Q: The target is a transcription regulator PadR N-terminal domain-containing protein from Gemmatimonadota.

Target sequence: MPRSLGVTSLRILGAIRDGVAYGLDIVAHTGMPSGTVYPTLGRLKRSGLVRAHWEDQRVAEREGRPRRRYYELTPDGSAALSEGVARFRSLAADLAPETGSR

Starting nanobody: QVQLQESGGGLVQAGGSLRLSCTTSGFDFSNYVPSWFRQAPGEEREFVGAITRSGGSTYYADSVKGRFTISRDNAKNTFYLQMNSLKTEDTAVYYCAAQKYLSPSPLAVDYWGQGTQVTVSS

Folding the sequences together gives this model.
């Protein structure tokens, strides 16, 4: 995977950093379709940027539904997010109109 | 060690407002999602709302959306529940909570406060 992550990946990593760690919650939080979010989570996991684990079985049993998979950032994921945010901020500054331009 | 303590509960008339506070110690907002739950007599503990680790987004149960607001003050190690337009069905013990991930399930909560009673009279 290239070191320069796209906006889709950065938005998903940011949601996970914030504690929004379940796929459908990430869909709702980001406004991106599930057909984008789930494949991107798969790629991020394969790249070592996120780690997945299953919720406690007792939670799923109480709620009468299948167990949910939750994600968390790895150290590489946190670093990639920080680098990507910095790059995005730099691009935004380059594209923004200058205040007080003559 | 994480500790959470609610304050601000009491008796209020329907239509009124009340602000709950949760004072924290050992609680790092970068590692935990602050959340509020409540439990009416004879009922299970139910999710009220949460604020993300960065504080950028809030989430609410449908029953309170538009009436309740969660906020936080990092300098005071405190987060809040502002409750407006209170109804008699909001009567409950309110708990602040810390969880590693946003979840409406009380079983996913890592740490609980002791609870504060809110009673809404007609």
């Amino acid at each position: 995977m290239p070191r320069s992550l796209g906006v889709t990946s950065l938005r998903i990593l940011g949601a996970i950093r914030d504690g929004v760690a379940y796929g459908l919650d990430i869909v709702a939080h980001t406004g991106m379709p599930s057909g984008t979010v789930y494949p991107t989570l798969g790629r991020l996991k394969r790249s070592g940027l996120v780690r997945a684990h299953w919720e406690d079985q007792r939670v799923a049993e109480r709620e009468g539904r299948p167990r949910r998979r939750y994600y968390e950032l790895t150290p590489d994921g946190s670093a990639a997010l920080s680098e990507g945010v910095a790059r995005f901020r730099s691009l935004a500054a380059d594209l923004a109109p200058e205040t007080g331009s003559r | 060690q994480v500790q959470l303590q609610e304050s601000g509960g009491g008796l209020v008339q329907a239509g009124g407002s009340l602000r709950l506070s949760c004072t924290t110690s050992g609680f790092d907002f970068s590692n935990y999602v602050p959340s509020w739950f409540r439990q009416a007599p004879g009922e299970e503990r139910e999710f009220v709302g949460a604020i993300t680790r960065s504080g950028g987004s809030t989430y609410y149960a449908d029953s309170v959306k538009g009436r309740f607001t969660i906020s936080r003050d990092n300098a005071k190690n405190t987060f809040y529940l502002q409750m407006n337009s209170l109804k008699t069905e909001d009567t409950a013990v309110y708990y602040c909570a810390a969880q590693k991930y946003l979840s409406p399930s009380p079983l996913a909560v890592d740490y609980w406060g002791q609870g504060t009673q809110v009673t809404v009279s007609s």

A: All structures and binding outcomes here are computed predictions, not measurements.

Q: Numbering each chain sequentially, the first round changes binder threonine 52 to lysine. In CDR2, Thr52 rests against target Asp18. What happens?

A: The modelled interaction gets much weaker, and no reliable pose emerges. Lysine could in principle pair with aspartate, but may be too long for this spot.

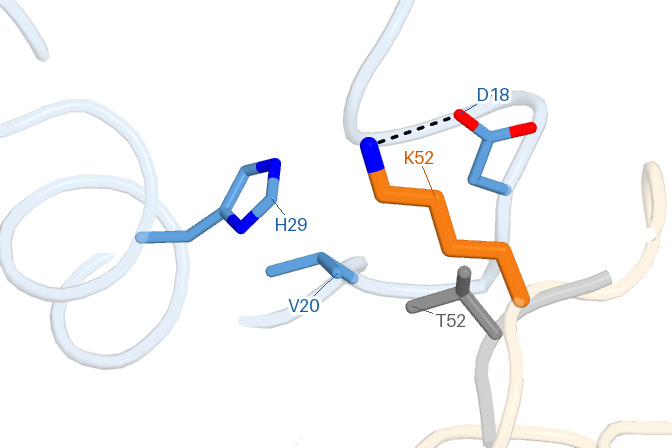
Threonine 52 to lysine, with the old side chain gray, the new one orange, and target Asp18, Val20 and His29 blue. Dashes in these pictures mark polar contacts in a single prediction; the text counts only contacts that most of the models share.

Q: What about arginine 53 to tryptophan with serine 103 to isoleucine? Binder Arg53 hydrogen-bonds to the target backbone at Arg17 and Asp18 and lies against Asp18 and Gly19. Ser103, in CDR3, grazes target Tyr70.

A: This is a far poorer predicted binder than the parent, the best design so far. Its placement is uncertain, and neither substitution can be blamed alone.

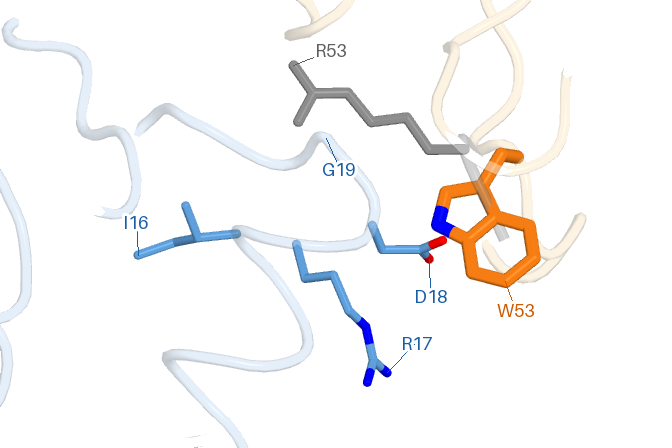
Arginine 53 to tryptophan, with target Ile16, Arg17, Asp18 and Gly19.

Q: And threonine 52 to arginine, beside target Asp18, with tyrosine 101 to asparagine? In CDR3, Tyr101 contacts target Ala21, His53 and Glu72, hydrogen-bonding to the glutamate.

A: The pair underperforms badly in silico and has no dependable pose. Crowding at 52, losing the ring at 101, or both could be responsible.

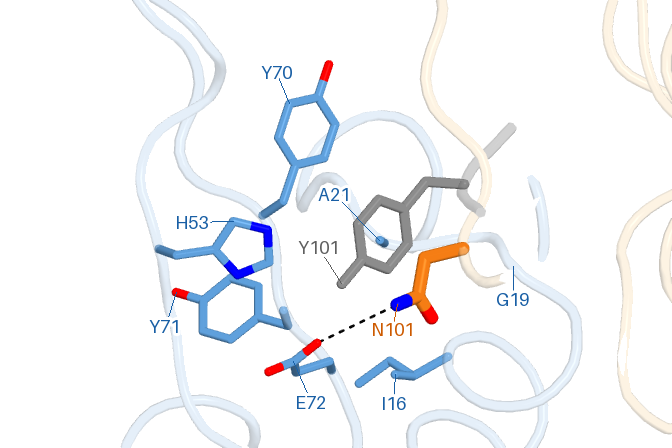
Tyrosine 101 to asparagine, with target residues including Ala21, His53 and Glu72.

Q: Suppose the only substitution is tyrosine 101 to valine, at that same patch?

A: The predicted binder is poorer, with no trustworthy pose. Valine is hydrophobic, but probably cannot cover the surface the ring does.

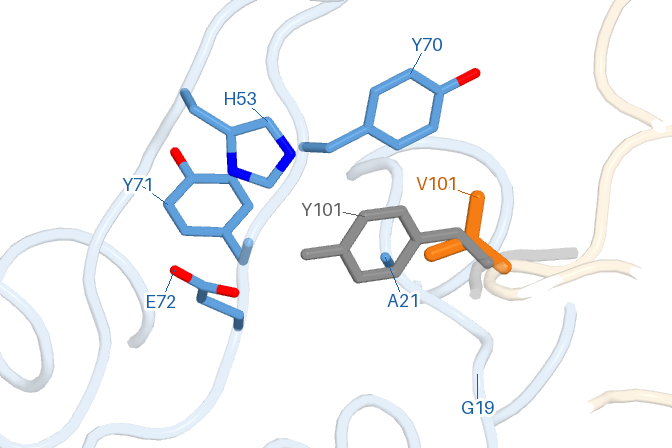
Tyrosine 101 to valine, with target residues including Ala21, His53, Tyr70 and Glu72.

Q: Binder Leu102 shares a backbone-to-backbone hydrogen bond with target Gly19. How does leucine 102 to glutamine fare?

A: It greatly underperforms in silico and cannot be placed reliably. Glutamine offers the same backbone groups, which suggests that the side chain matters too.

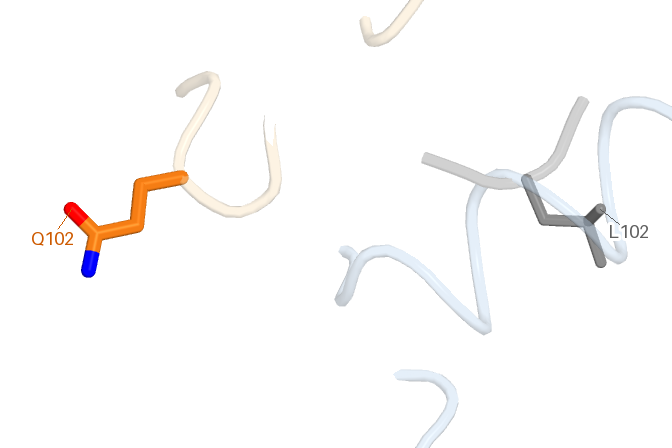
Leucine 102 to glutamine, with the old binder laid onto the new pose and no target residue near enough to draw.

Q: And leucine 102 to asparagine, at the same contact with target Gly19?

A: The modelled interaction again gets far weaker, without a settled pose. Asparagine is close to leucine in size, so polarity is a plausible cause.

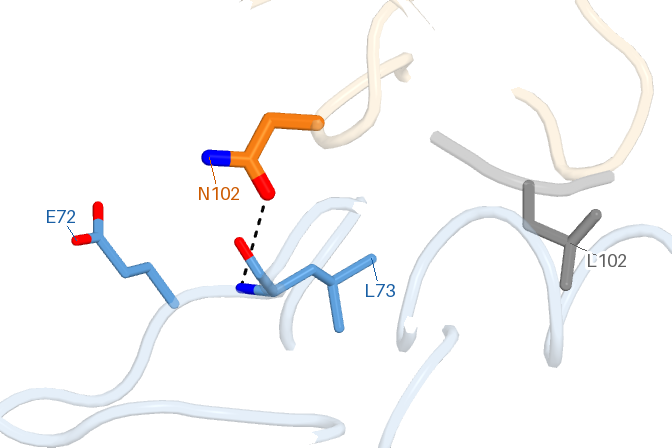
Leucine 102 to asparagine, with the old binder laid onto the new pose, and target Glu72 and Leu73.

Q: What does threonine 52 to arginine do by itself, next to target Asp18?

A: It gives a much poorer predicted binder, even with binder Tyr101 intact. The pose is uncertain, but as with lysine, bulk seems to outweigh any charge attraction.

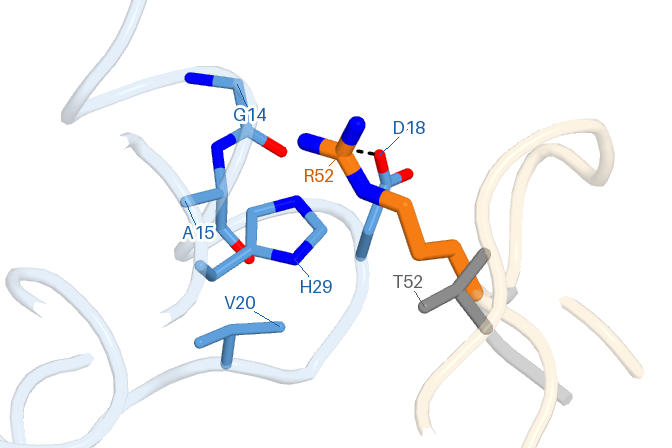
Threonine 52 to arginine, with target residues including Asp18, Val20 and His29.

Q: Next come tyrosine 101 to proline and serine 103 to proline. The tyrosine meets target Ala21, His53 and Glu72, while the serine brushes target Tyr70.

A: Together they underperform heavily in silico, leaving no credible pose. Prolines restrict the backbone and might distort CDR3, though that cannot be separated from losing the ring.

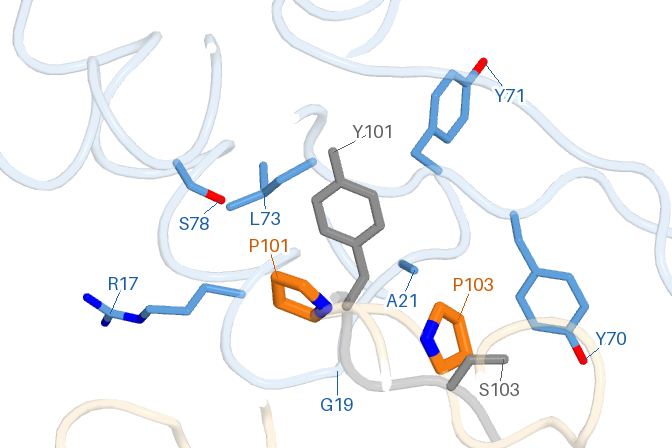
Tyrosine 101 and serine 103 to proline, with the old binder laid onto the new pose, and target residues including Gly19, Ala21 and Tyr70.

Q: Ala108, in CDR3, has no consistent target contact. What about alanine 108 to histidine?

A: The modelled interaction gets stronger, and this variant becomes the parent. His108 lies against target Glu55, Val59 and Tyr70, so its ring probably reaches surface that a methyl group cannot.

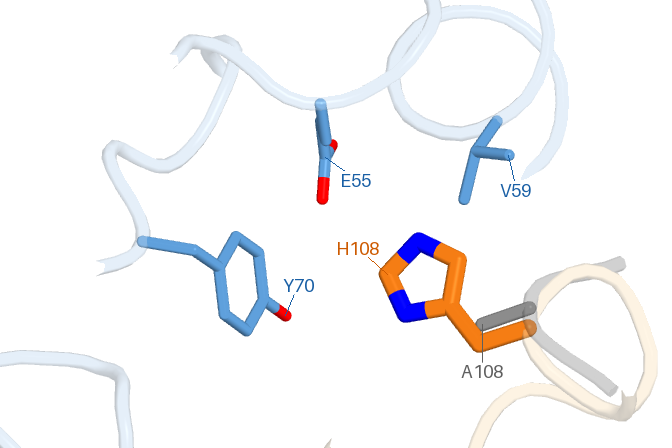
Alanine 108 to histidine, with target Glu55, Val59 and Tyr70.

Q: The next round pairs asparagine 31 to leucine with leucine 107 to alanine. Asn31, in CDR1, makes no lasting contact, while Leu107, in CDR3, touches target Val59 and Arg62.

A: This outperforms the parent in silico, and both substitutions carry forward. Leu31 still has no regular partner, Ala107 keeps target Val59, and binder Val33 now meets target Gly19. The salt bridge from framework Glu44 to target Arg62 disappears, as do Tyr101's hydrogen bond to target Glu72 and His108's contact with target Val59. The binder may sit differently, but these contacts do not explain the gain, and neither substitution is isolated.

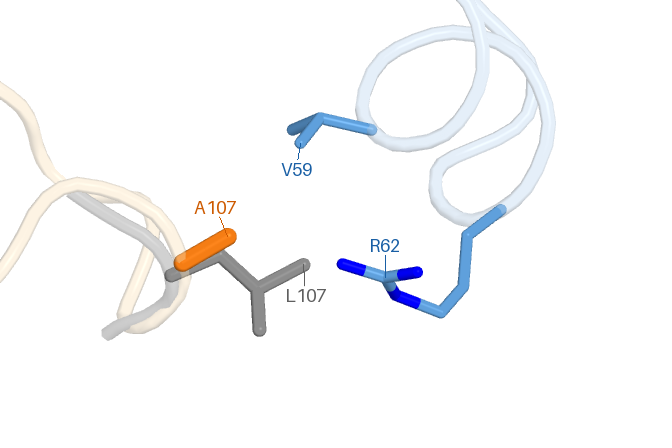
Leucine 107 to alanine, with target Val59 and Arg62.

Q: On this parent, what does leucine 102 to serine do, where the backbone bonds to target Gly19?

A: It makes a far poorer predicted binder, although the backbone bond survives. All three polar replacements fare alike, suggesting that leucine's hydrophobic side chain supports the loop or its fit.

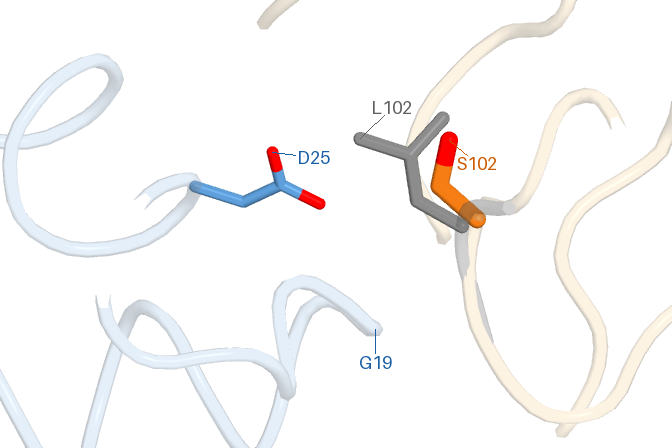
Leucine 102 to serine, with target Gly19 and Asp25.

Q: How about tyrosine 59 to phenylalanine with tyrosine 101 to isoleucine? In CDR2, Tyr59 hydrogen-bonds to target His29, and binder Tyr101 now rests on target Gly19, Ala21, His53 and Tyr70.

A: The modelled interaction becomes much weaker, with no clear pose. A hydroxyl and an aromatic ring vanish together, and either loss could contribute.

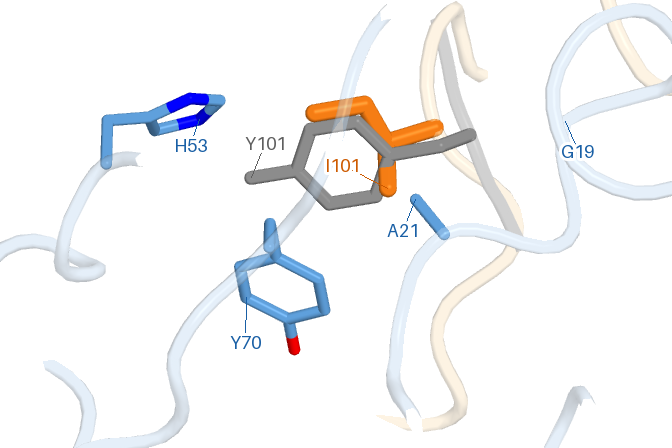
Tyrosine 101 to isoleucine, with target Gly19, Ala21, His53 and Tyr70.

Q: In CDR3, Ser105 hydrogen-bonds to target Glu63. What follows from serine 105 to aspartate?

A: It underperforms in silico by a wide margin. Asp105 gains a salt bridge with target Arg65 and touches target Val59, but sits near the target's Glu55 and Glu63. Repulsion between the negative charges likely dominates.

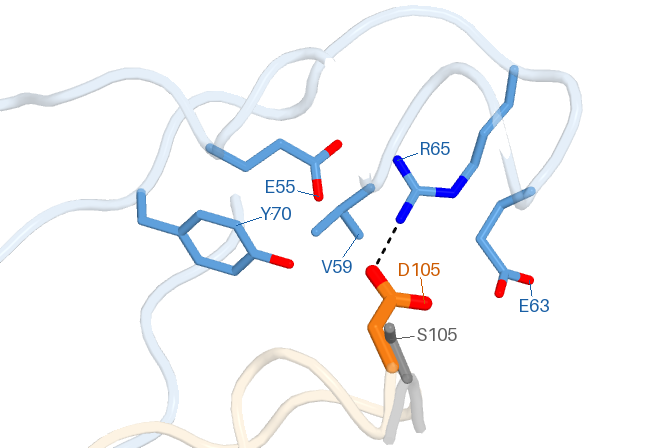
Serine 105 to aspartate, with target Glu55, Val59, Glu63, Arg65 and Tyr70.

Q: And tyrosine 101 to methionine, replacing the ring against target Gly19, Ala21, His53 and Tyr70?

A: That is a poorer predicted binder. Met101 keeps only target Ala21 and Tyr70. Binder Val33 also loses target Gly19, and binder His108 loses target Glu55. A flexible chain apparently fills this patch less well than a flat ring.

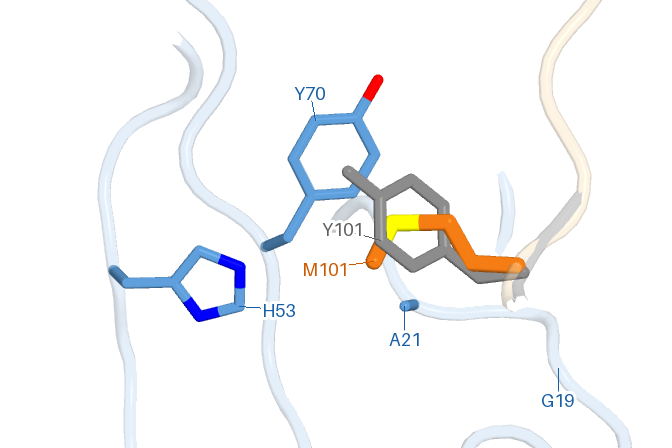
Tyrosine 101 to methionine, with target Gly19, Ala21, His53 and Tyr70.

Q: Pro34, in CDR1, has no persistent target contact. What about proline 34 to methionine?

A: The result is a better predicted binder and becomes the parent. Met34 has no persistent contact either, so the contacts offer no explanation. It may improve packing within the nanobody.

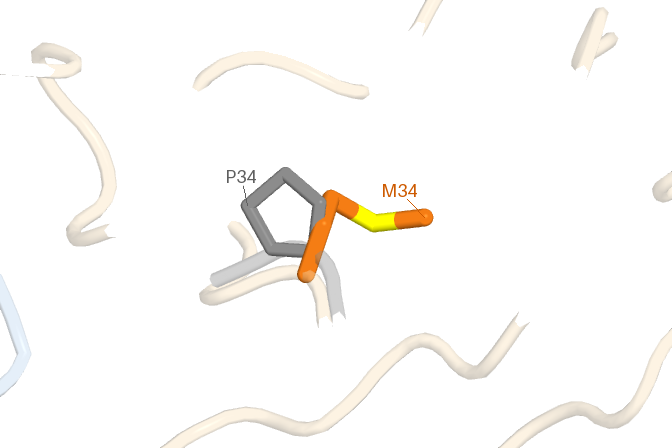
Proline 34 to methionine, with no target residue near enough to draw.

Q: What happens with tyrosine 59 to phenylalanine alone, at the hydrogen bond to target His29?

A: The modelled interaction gets weaker. Phe59 only skims that histidine, and since just the hydroxyl is removed, the hydrogen bond probably matters.

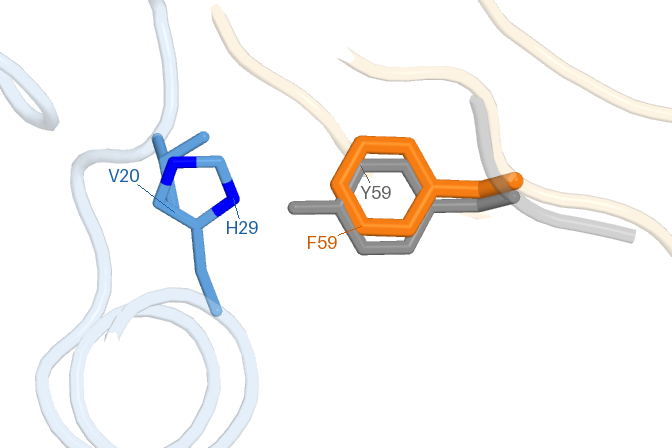
Tyrosine 59 to phenylalanine, with target Val20 and His29.

Q: And threonine 52 to phenylalanine with arginine 53 to tyrosine? Binder Thr52 now both touches and hydrogen-bonds to target Asp18. Binder Arg53 bonds to target Arg17 and Asp18 and lies against Asp18 and Gly19.

A: This variant underperforms severely in silico, and its pose is unreliable. Two rings may disrupt CDR2's close fit, but their separate effects are unknown.

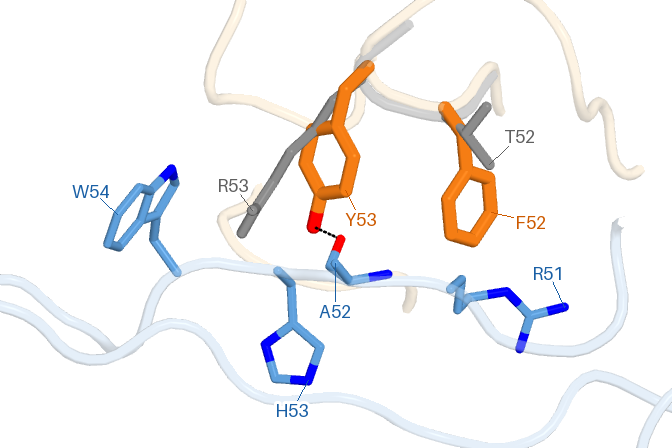
Threonine 52 to phenylalanine and arginine 53 to tyrosine, with the old binder laid onto the new pose, and target Arg51, Ala52, His53 and Trp54.

Q: Which design ranks highest overall?

A: The one combining alanine 108 to histidine, asparagine 31 to leucine, leucine 107 to alanine and proline 34 to methionine. It is a far better predicted binder than the start, with an interface modelled at moderate confidence.

Its sequence: QVQLQESGGGLVQAGGSLRLSCTTSGFDFSLYVMSWFRQAPGEEREFVGAITRSGGSTYYADSVKGRFTISRDNAKNTFYLQMNSLKTEDTAVYYCAAQKYLSPSPAHVDYWGQGTQVTVSS

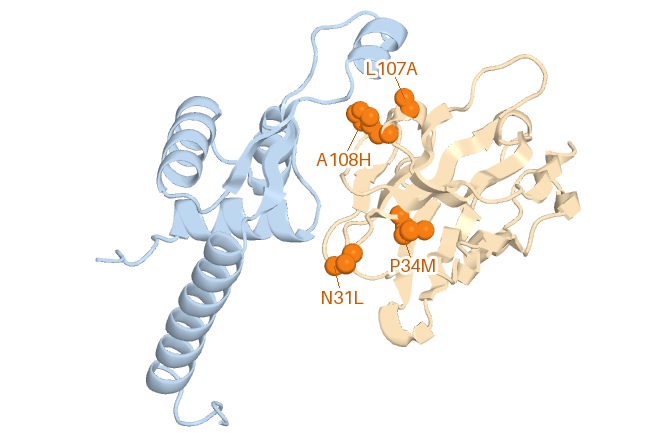
The final complex, with the target pale blue, the binder pale orange, and side chains that differ from the start as orange spheres.

Q: What does this target want from a binder?

A: In CDR2, the predictions favor Thr52, Arg53 and Ser54 hydrogen-bonding around target Asp18, with a small residue at 52, and a Tyr59 hydroxyl for target His29. Arg53 is only replaced alongside other substitutions, so its requirements are less certain.

In CDR3, they favor aromatic Tyr101 against target Ala21, His53 and Tyr70, and hydrophobic Leu102, which bonds to target Gly19 and in the final design touches target Asp25. Neutral Ser105 suits target Glu63, and the His108 ring suits target Val59 and Tyr70. Binder Met34 appears to help indirectly, while Leu31 and Ala107 are supported only as a pair.

They disfavor long, positive side chains at binder position 52, losing the ring at 101, polar residues at 102, negative charge at 105 and removing the hydroxyl at 59.